Researcher: The target is the conjugal transfer protein TraD from Alphaproteobacteria.

Target sequence: MTKTNLLEKRKRLEQRKNRLQQMEAALNVQERKNRTRKLIQLGGLVLKAHLADWDSNTLLGALLFIKEKGADPQQREAWSHKGGAAFGSEKTQSLLQRNKPQLS

Starting minibinder sequence: PPADFDELTEEQFSQFADELNNAVDEGGDEDAIRAILQRWLDKGYISEEEAAAAMIGAALLLRALQ

The predicted pose of the binder on its target:
């Protein structure tokens, strides 16, 4: 086994370490992007419902009340139909129904 | 229509998301978020509706983290 062969194996190991570190950084970036998309889409729902003027404590309290009532599946179906009608076509809330494909 | 930022390139959205996430993670206030959104709005990269949606979402997150 030559010295050159061992040097190439060590170089490949170092390259793999660097690649793993790059993959970890990319995963962190993608997770932050996903969070940002969800936050913005939820903010859009607040805006479309004309709740933008509500302070955060009042809005959170209203959402907690909605969560309590949402245990009834028929109530949730009625709300889903109302939301879909407000969008004028189909129920397409991508944050709630389907995430957009992750972009790399 | 919901804000979805379809007008941004993938690289532009990555930078936008990074600026917002860094401000939130570093304990920035609503003024810091508003300044970021105003810069992107002034450059024409986002609409007023998209800026308003992002402001609401980020403000709710800031409140939840404090």
């Amino acid at each position: 086994m030559t010295k050159t062969n061992l040097l190439e194996k060590r170089k490949r190991l170092e390259q793999r370490k660097n690649r793993l570190q790059q993959m970890e950084a990319a995963l962190n970036v993608q997770e932050r992007k996903n969070r940002t998309r969800k936050l913005i889409q939820l903010g859009g729902l607040v805006l479309k419902a004309h709740l933008a003027d509500w302070d955060s404590n009042t809005l959170l309290g209203a959402l907690l009340f909605i969560k309590e009532k949402g245990a009834d599946p028929q109530q949730r179906e009625a709300w889903s139909h109302k939301g879909g009608a407000a969008f004028g076509s189909e129920k397409t809330q991508s944050l709630l129904q389907r995430n957009k494909p992750q972009l790399s | 229509p919901p804000a979805d930022f379809d007008e941004l390139t993938e690289e532009q959205f990555s930078q936008f998301a990074d600026e917002l996430n860094n401000a939130v993670d570093e304990g920035g206030d609503e003024d810091a978020i508003r300044a970021i959104l105003q810069r992107w709005l002034d450059k024409g990269y986002i609409s007023e509706e998209e800026a308003a949606a992002a402001m609401i979402g980020a403000a709710l997150l800031l409140r939840a983290l404090q």

Modeller: All structures and binding effects here are computed rather than measured, so they may be mistaken.

Researcher: Does changing the binder's Asn22 to Asp, Gly57 to Ile and Ala59 to Phe weaken or strengthen binding?

Modeller: It weakens predicted binding, so the starting design remains the incumbent, our best so far. Asn22 hydrogen-bonds to target Arg32, Gly57 grazes target Leu39 and Gly43, and Ala59 skims target Ser56. Bulkier side chains may crowd this close approach, but the mutant has no reliable pose to inspect.

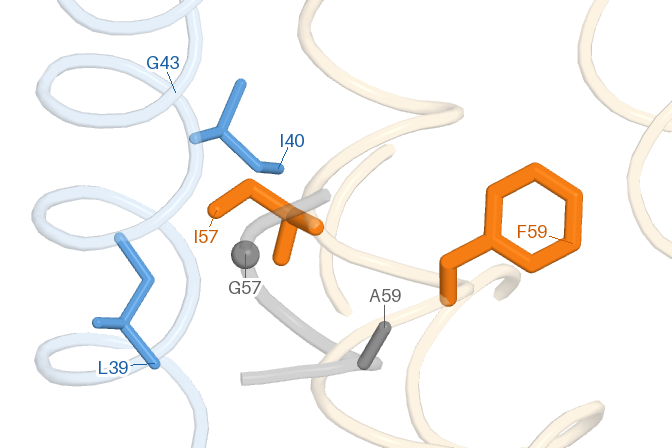
Gly57 to Ile and Ala59 to Phe, with old side chains gray, new ones orange, and target Leu39, Ile40 and Gly43 blue. Throughout, dashed lines are the polar contacts of just the one model drawn; some don't hold up in repeat predictions, and the text doesn't count them.

Researcher: Where does a mutant with Glu10 to His, Glu49 to Asn and Leu60 to Glu stand against the incumbent?

Modeller: Behind it in predicted binding, with an uncertain placement. Both original glutamates are peripheral, whereas Leu60 rests against target Ser56 and Leu59. Putting a charge into that partly hydrophobic contact is a plausible cost.

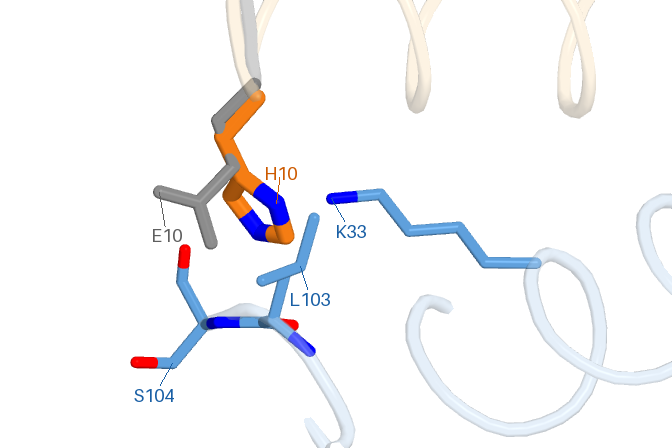
Glu10 to His, overlaid on the earlier pose, with target Lys33, Leu103 and Ser104.

Researcher: Do Asn21 to Leu and Leu60 to Trp sacrifice binding strength?

Modeller: Yes, predicted strength drops, and no dependable pose emerges. Asn21 hydrogen-bonds to target Arg35, Thr36 and the backbone of Arg32, which a leucine side chain cannot do. Tryptophan may also be too large for Leu60's place.

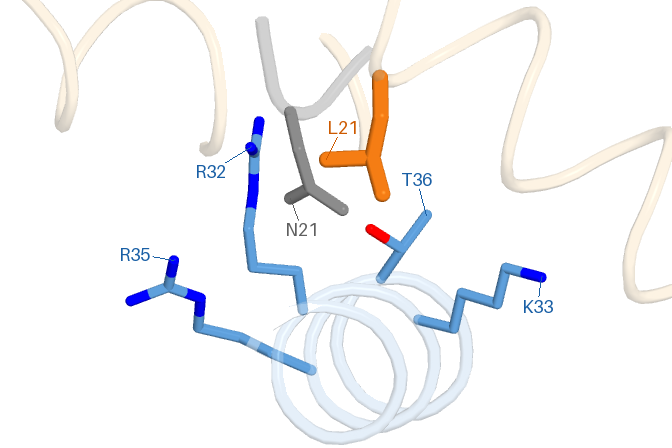
Asn21 to Leu, with target Arg32, Arg35 and Thr36.

Researcher: What is the expected effect of Ser14 to His, Asn22 to Tyr and Asp25 to Glu?

Modeller: They are expected to diminish binding. Ser14 hydrogen-bonds to target Lys33 and Asn22 to target Arg32, while Asp25 forms salt bridges with target Arg32 and Arg35. Larger replacements might upset this polar network, though their geometry is unresolved.

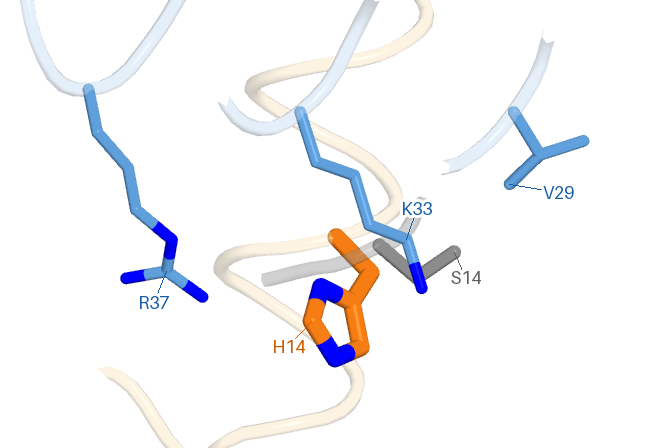
Ser14 to His, with target Val29, Lys33 and Arg37.

Researcher: Are Asn21 to Leu and Ala53 to Asp bad news for binding?

Modeller: Yes, the prediction is bad news, and it offers no trustworthy pose. Asn21's hydrogen-bonding amide is again removed. Ala53 lies lightly against a nonpolar target stretch including Ile40, Gly44 and Leu47, but aspartate's own effect there cannot be separated.

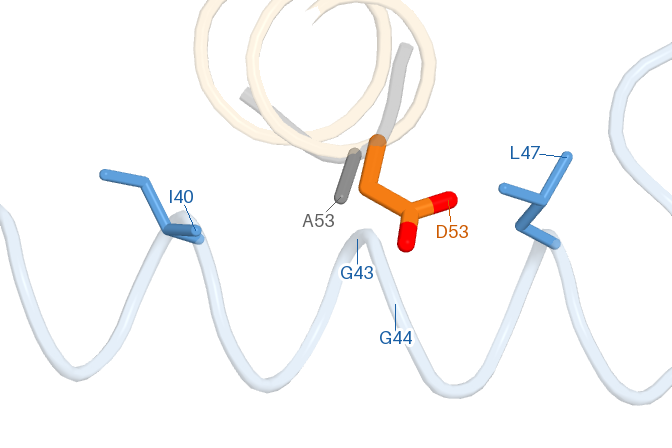
Ala53 to Asp, overlaid on the earlier pose, with target Ile40, Gly43, Gly44 and Leu47.

Researcher: Do Ala17 to Val and Ala58 to Tyr tend to improve or spoil binding?

Modeller: They improve predicted binding greatly, and this mutant becomes the incumbent. Val17 keeps alanine's contacts with target Lys33 and Thr36 and adds Arg32. Where Ala58 has no lasting contact, Tyr58 lies against target Thr36 and Leu39 and hydrogen-bonds to that threonine. The pose shifts, and binder Leu61 leaves target Arg35. Both substitutions plausibly fill unused space.

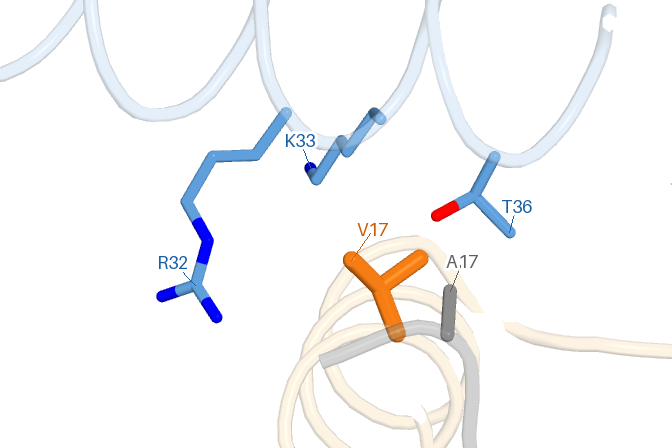
Ala17 to Val, with target Arg32, Lys33 and Thr36.

Researcher: Do Glu49 to Asp and Ala54 to Val weaken or strengthen binding?

Modeller: They weaken it sharply in the prediction, leaving the placement uncertain. Glu49 makes no persistent contact, but Ala54 sits against target Ile40, where a branched side chain may fit less well.

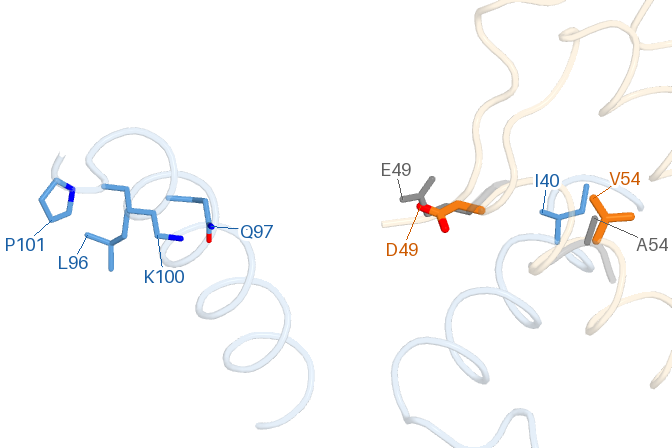
Ala54 to Val and Glu49 to Asp, with target Ile40, Leu96, Gln97 and Lys100.

Researcher: Where do Pro2 to Tyr and Tyr58 to Leu leave the binder?

Modeller: Far behind the incumbent in modelled binding. Tyr2 gains contact with target Phe87, and binder Arg63 hydrogen-bonds to target Ser56. However, Leu58 loses tyrosine's hold on target Thr36 and Leu39, and binder Val17 leaves target Arg32. Leucine's shorter reach and missing hydroxyl probably matter.

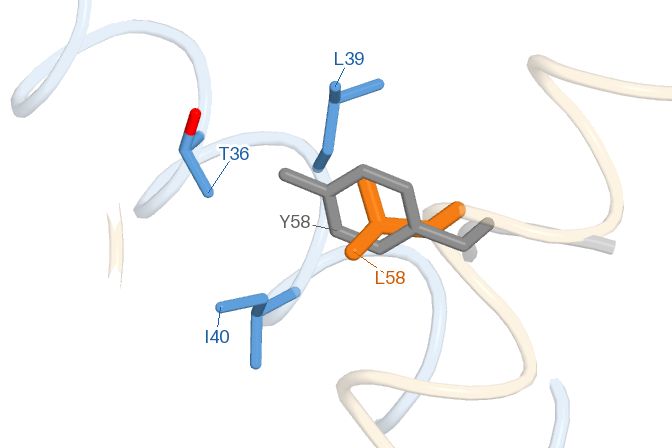
Tyr58 to Leu, with target Thr36, Leu39 and Ile40.

Researcher: Is strength sacrificed with Val17 to Leu, Arg34 to Phe and Ala53 to Val?

Modeller: Yes, much predicted strength is lost. Val17 nestles among target Arg32, Lys33 and Thr36, where leucine may be too long. Binder Arg34 has no steady target contact and Ala53 only faint ones. Without a reliable mutant pose, the cause stays open.

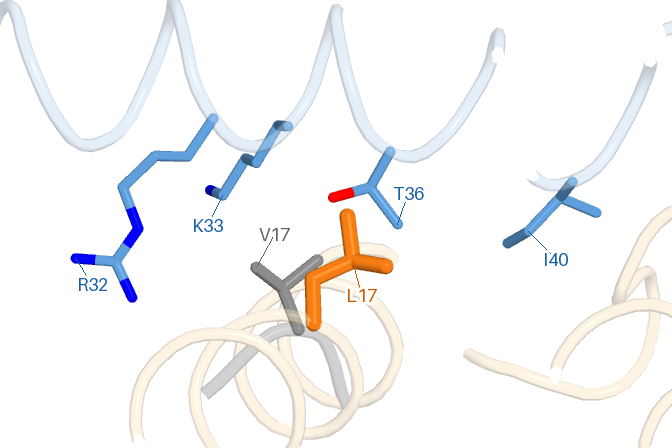
Val17 to Leu, with target Arg32, Lys33, Thr36 and Ile40.

Researcher: What should I expect from Glu48 to Ile and Ala53 to Glu?

Modeller: Essentially no effect on predicted binding, so neither is kept. Binder position 48 stays out of contact. Glu53 settles against target Gly44, which alanine only brushes, and binder Leu60 trades target Leu59 for Val46. Position 53 apparently tolerates a longer, even charged, side chain.

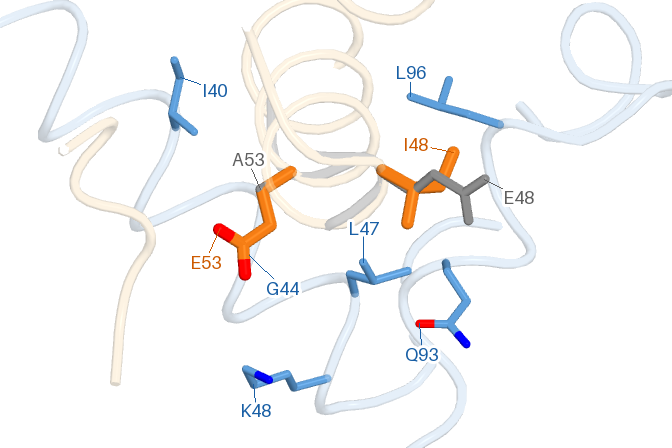
Ala53 to Glu and Glu48 to Ile, with the old binder overlaid on the new pose and target Ile40, Gly44, Leu47 and Lys48.

Researcher: Are Ala3 to Glu, Glu50 to Tyr and Ala53 to Tyr bad news?

Modeller: No, they are good news for predicted binding, and all three join the incumbent. Tyr50 turns a glancing contact with target Ile40 into packing. Tyr53 spreads across target Ile40, Gly44 and Leu47 and hydrogen-bonds to Lys48. Glycine's lack of a side chain probably leaves room for the ring. Glu3 makes no steady contact, and binder Leu60 moves from target Leu59 to Val46.

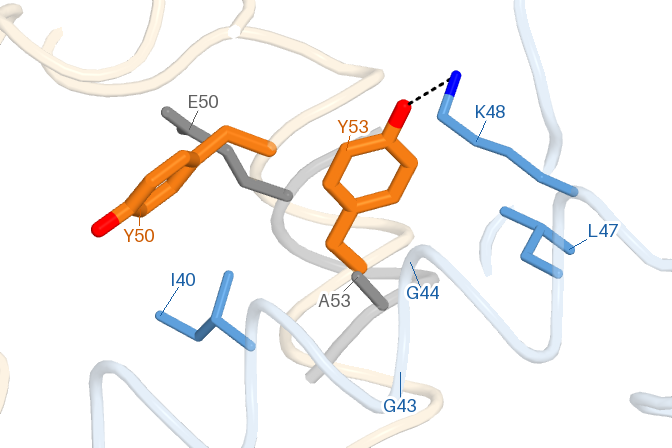
Ala53 to Tyr and Glu50 to Tyr, with target Ile40, Gly44, Leu47 and Lys48.

Researcher: Do Tyr50 to Ile and Tyr58 to Ile improve or spoil binding?

Modeller: They spoil predicted binding badly, with no convincing pose. Isoleucine cannot supply Tyr58's hydrogen bond to target Thr36, and may not match the rings' reach toward target Leu39 and Ile40. Hydrophobicity alone seems insufficient.

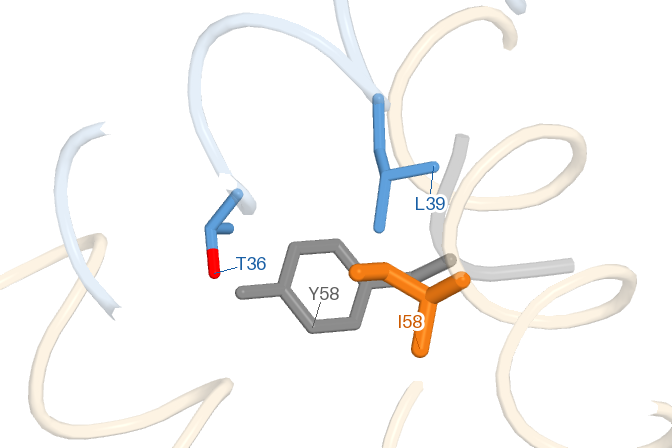
Tyr58 to Ile, with target Thr36 and Leu39.

Researcher: Is binding weaker or stronger with Asn21 to Leu and Ala54 to Asp?

Modeller: Much weaker, as computed, and the new contacts are uncertain. Leucine cannot keep Asn21's hydrogen bonds to target Arg35 and Thr36, while aspartate would press a charge against hydrophobic target Ile40. Either could be costly.

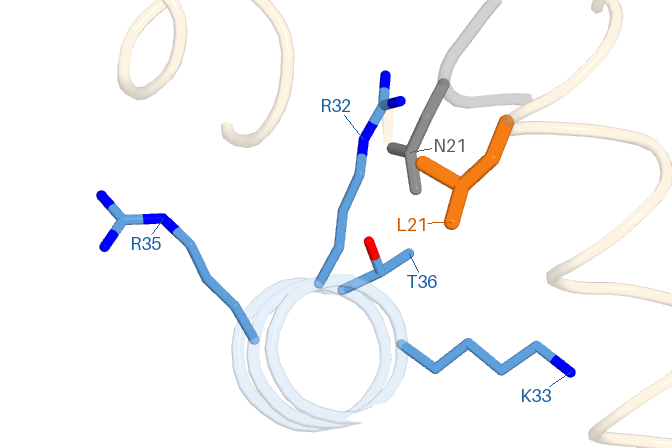
Asn21 to Leu, with target Arg32, Lys33, Arg35 and Thr36.

Researcher: Where does the mutant with Ser14 to Asp, Ile56 to Val and Leu61 to Tyr stand?

Modeller: Ahead in predicted binding, so it becomes the incumbent. Asp14 replaces a hydrogen bond to target Lys33 with a salt bridge, although binder Glu10 loses its own bridge to that lysine. Val56 retains isoleucine's contacts with target Gly43, Val46, Leu47 and Ala52. Tyr61 keeps target Leu39 and adds packing and a hydrogen bond with Arg35. Binder Phe16 and Asn21 also gain packing. The new polar interactions may explain the gain, but no substitution is tested alone.

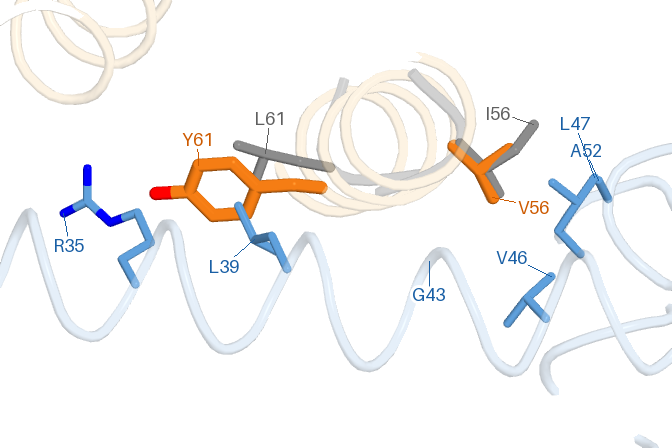
Ile56 to Val and Leu61 to Tyr, with target Arg35, Leu39, Gly43, Val46, Leu47 and Ala52.

Researcher: Do Ala54 to Val, Gly57 to Ala and Tyr61 to Phe cost binding strength?

Modeller: Yes, the predicted cost is large. Val54 still meets target Ile40, and Ala57 gains packing against target Leu39 and Ile40. Phe61 keeps target Leu39 but, lacking the hydroxyl, loses Arg35. Binder Phe16, Val17 and Asp18 also lose contacts, suggesting that extra bulk may disturb how the helices sit.

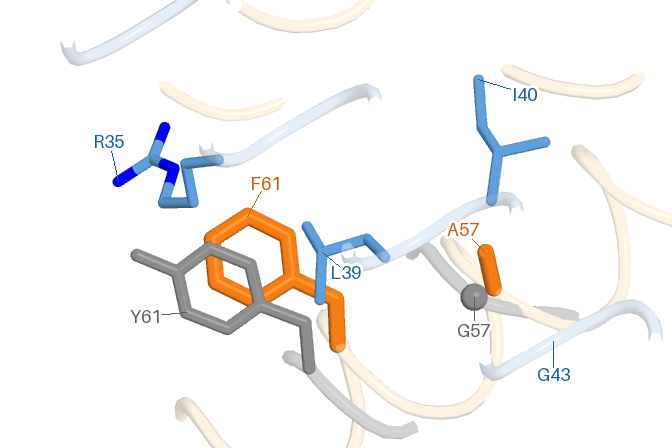
Tyr61 to Phe and Gly57 to Ala, with target Arg35, Leu39, Ile40 and Gly43.

Researcher: What effect is expected from Glu10 to Arg, Phe13 to Gln and Gly57 to Leu?

Modeller: Binding is expected to diminish greatly. Arg10 brings positive charge close to target Arg37. Gln13 hydrogen-bonds to that arginine but gives up phenylalanine's packing across target Lys33, Thr36 and Arg37. Leu57 presses on target Leu39 and Gly43, the pose shifts, and binder Asp14 loses its salt bridge. Repulsion, lost packing and crowding could all contribute.

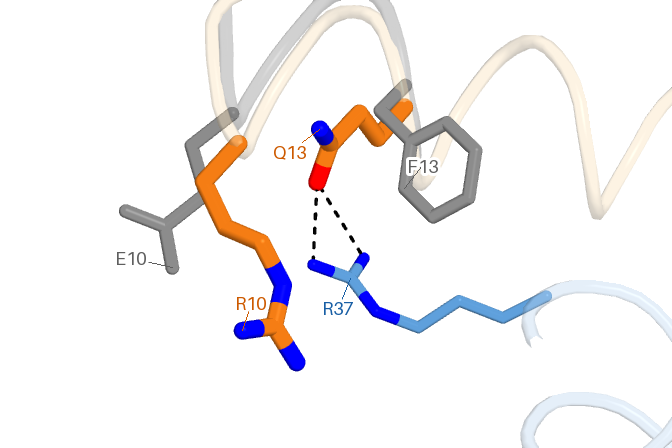
Phe13 to Gln and Glu10 to Arg, with target Arg37 and the old binder overlaid on the new pose.

Researcher: Are Asp14 to Trp and Val56 to Asp bad news?

Modeller: Yes, very bad news for predicted binding, with no settled pose. Tryptophan cannot form the salt bridge to target Lys33, and Asp56 would probably bury a charge among nonpolar target Val46, Leu47 and Ala52.

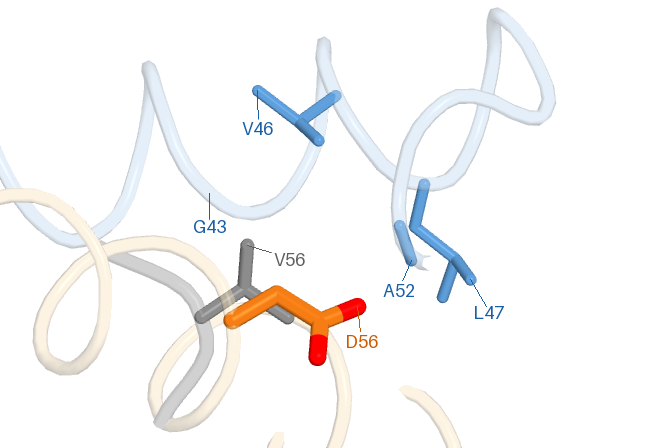
Val56 to Asp, with target Gly43, Val46, Leu47 and Ala52.

Researcher: Do the binder substitutions Val17 to Phe and Ala52 to Gly tend to improve or spoil binding?

Modeller: They tend to spoil it in the prediction. Phe17 keeps target Arg32 but loses Lys33 and Thr36, and binder Asp18 and Asn22 lose their polar links to that arginine. The ring seems too large for valine's niche. Binder position 52 only grazes target Leu47 either way.

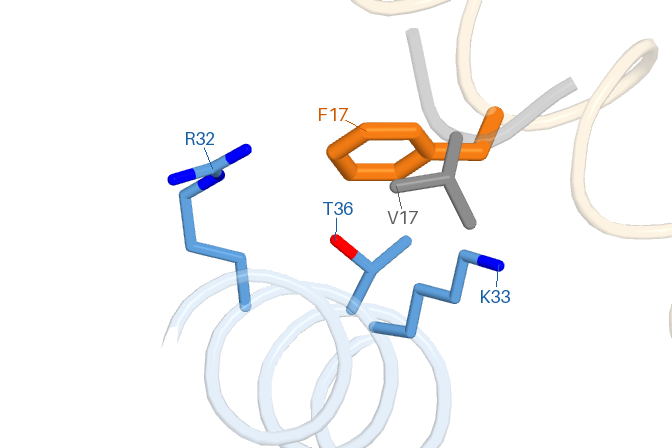
Val17 to Phe, with target Arg32, Lys33 and Thr36.

Researcher: Do Phe13 to Ile, Tyr58 to Leu and Arg63 to Glu weaken or strengthen binding?

Modeller: They weaken modelled binding severely. Ile13 reduces phenylalanine's broad packing to a faint touch on target Arg37. Leu58 merely brushes target Thr36 and Leu39, without the hydrogen bond. Glu63 gains a hydrogen bond to target Ser56, apparently too little to offset losing both rings.

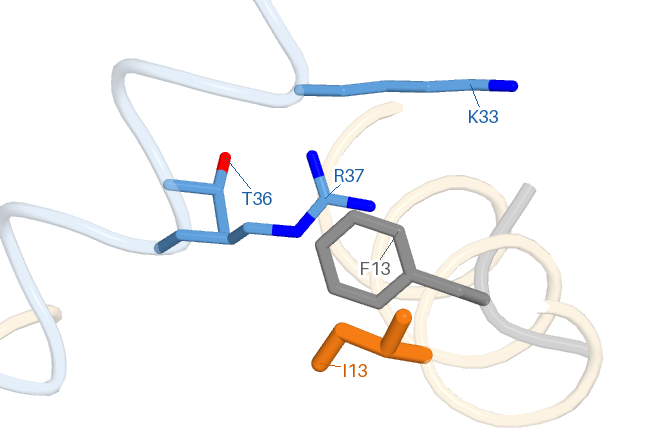
Phe13 to Ile, with target Lys33, Thr36 and Arg37.

Researcher: Which design is best overall?

Modeller: The incumbent, carrying Ala3 to Glu, Ser14 to Asp, Ala17 to Val, Glu50 to Tyr, Ala53 to Tyr, Ile56 to Val, Ala58 to Tyr and Leu61 to Tyr. It is predicted to bind far better than the start, with a confidently modelled interface.

Final sequence: PPEDFDELTEEQFDQFVDELNNAVDEGGDEDAIRAILQRWLDKGYISEEYAAYAMVGYALYLRALQ

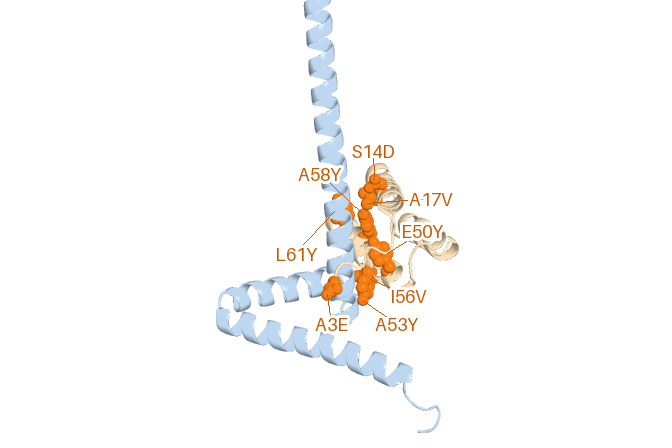
The final complex, with the target pale blue, the binder pale orange and side chains that differ from the start as orange spheres.

Researcher: What does this target want from a binder?

Modeller: Along the target's basic stretch from Arg32 to Arg37, the predictions favor a first binder helix with acidic Asp14, Asp18 and Asp25, hydrogen-bonding Asn21 and Asn22, aromatic Phe13 and Phe16, and compact Val17.

On the binder's third helix, they favor tyrosines at 58 and 61, which cover target Leu39 while hydrogen-bonding to Thr36 and Arg35. Binder Tyr50 and Tyr53 cover target Ile40, with Tyr53 reaching target Lys48. Nonpolar Val56 and Leu60 suit the patch around target Val46.

The predictions disfavor enlarging binder Ala54 or Gly57, going beyond valine's size at 17, placing acids at 56 or 60 or positive charge at 10, and removing Asn21's amide, the rings at 13 and 58, or Tyr61's hydroxyl. Because the substitutions come in groups, each of these preferences remains an inference.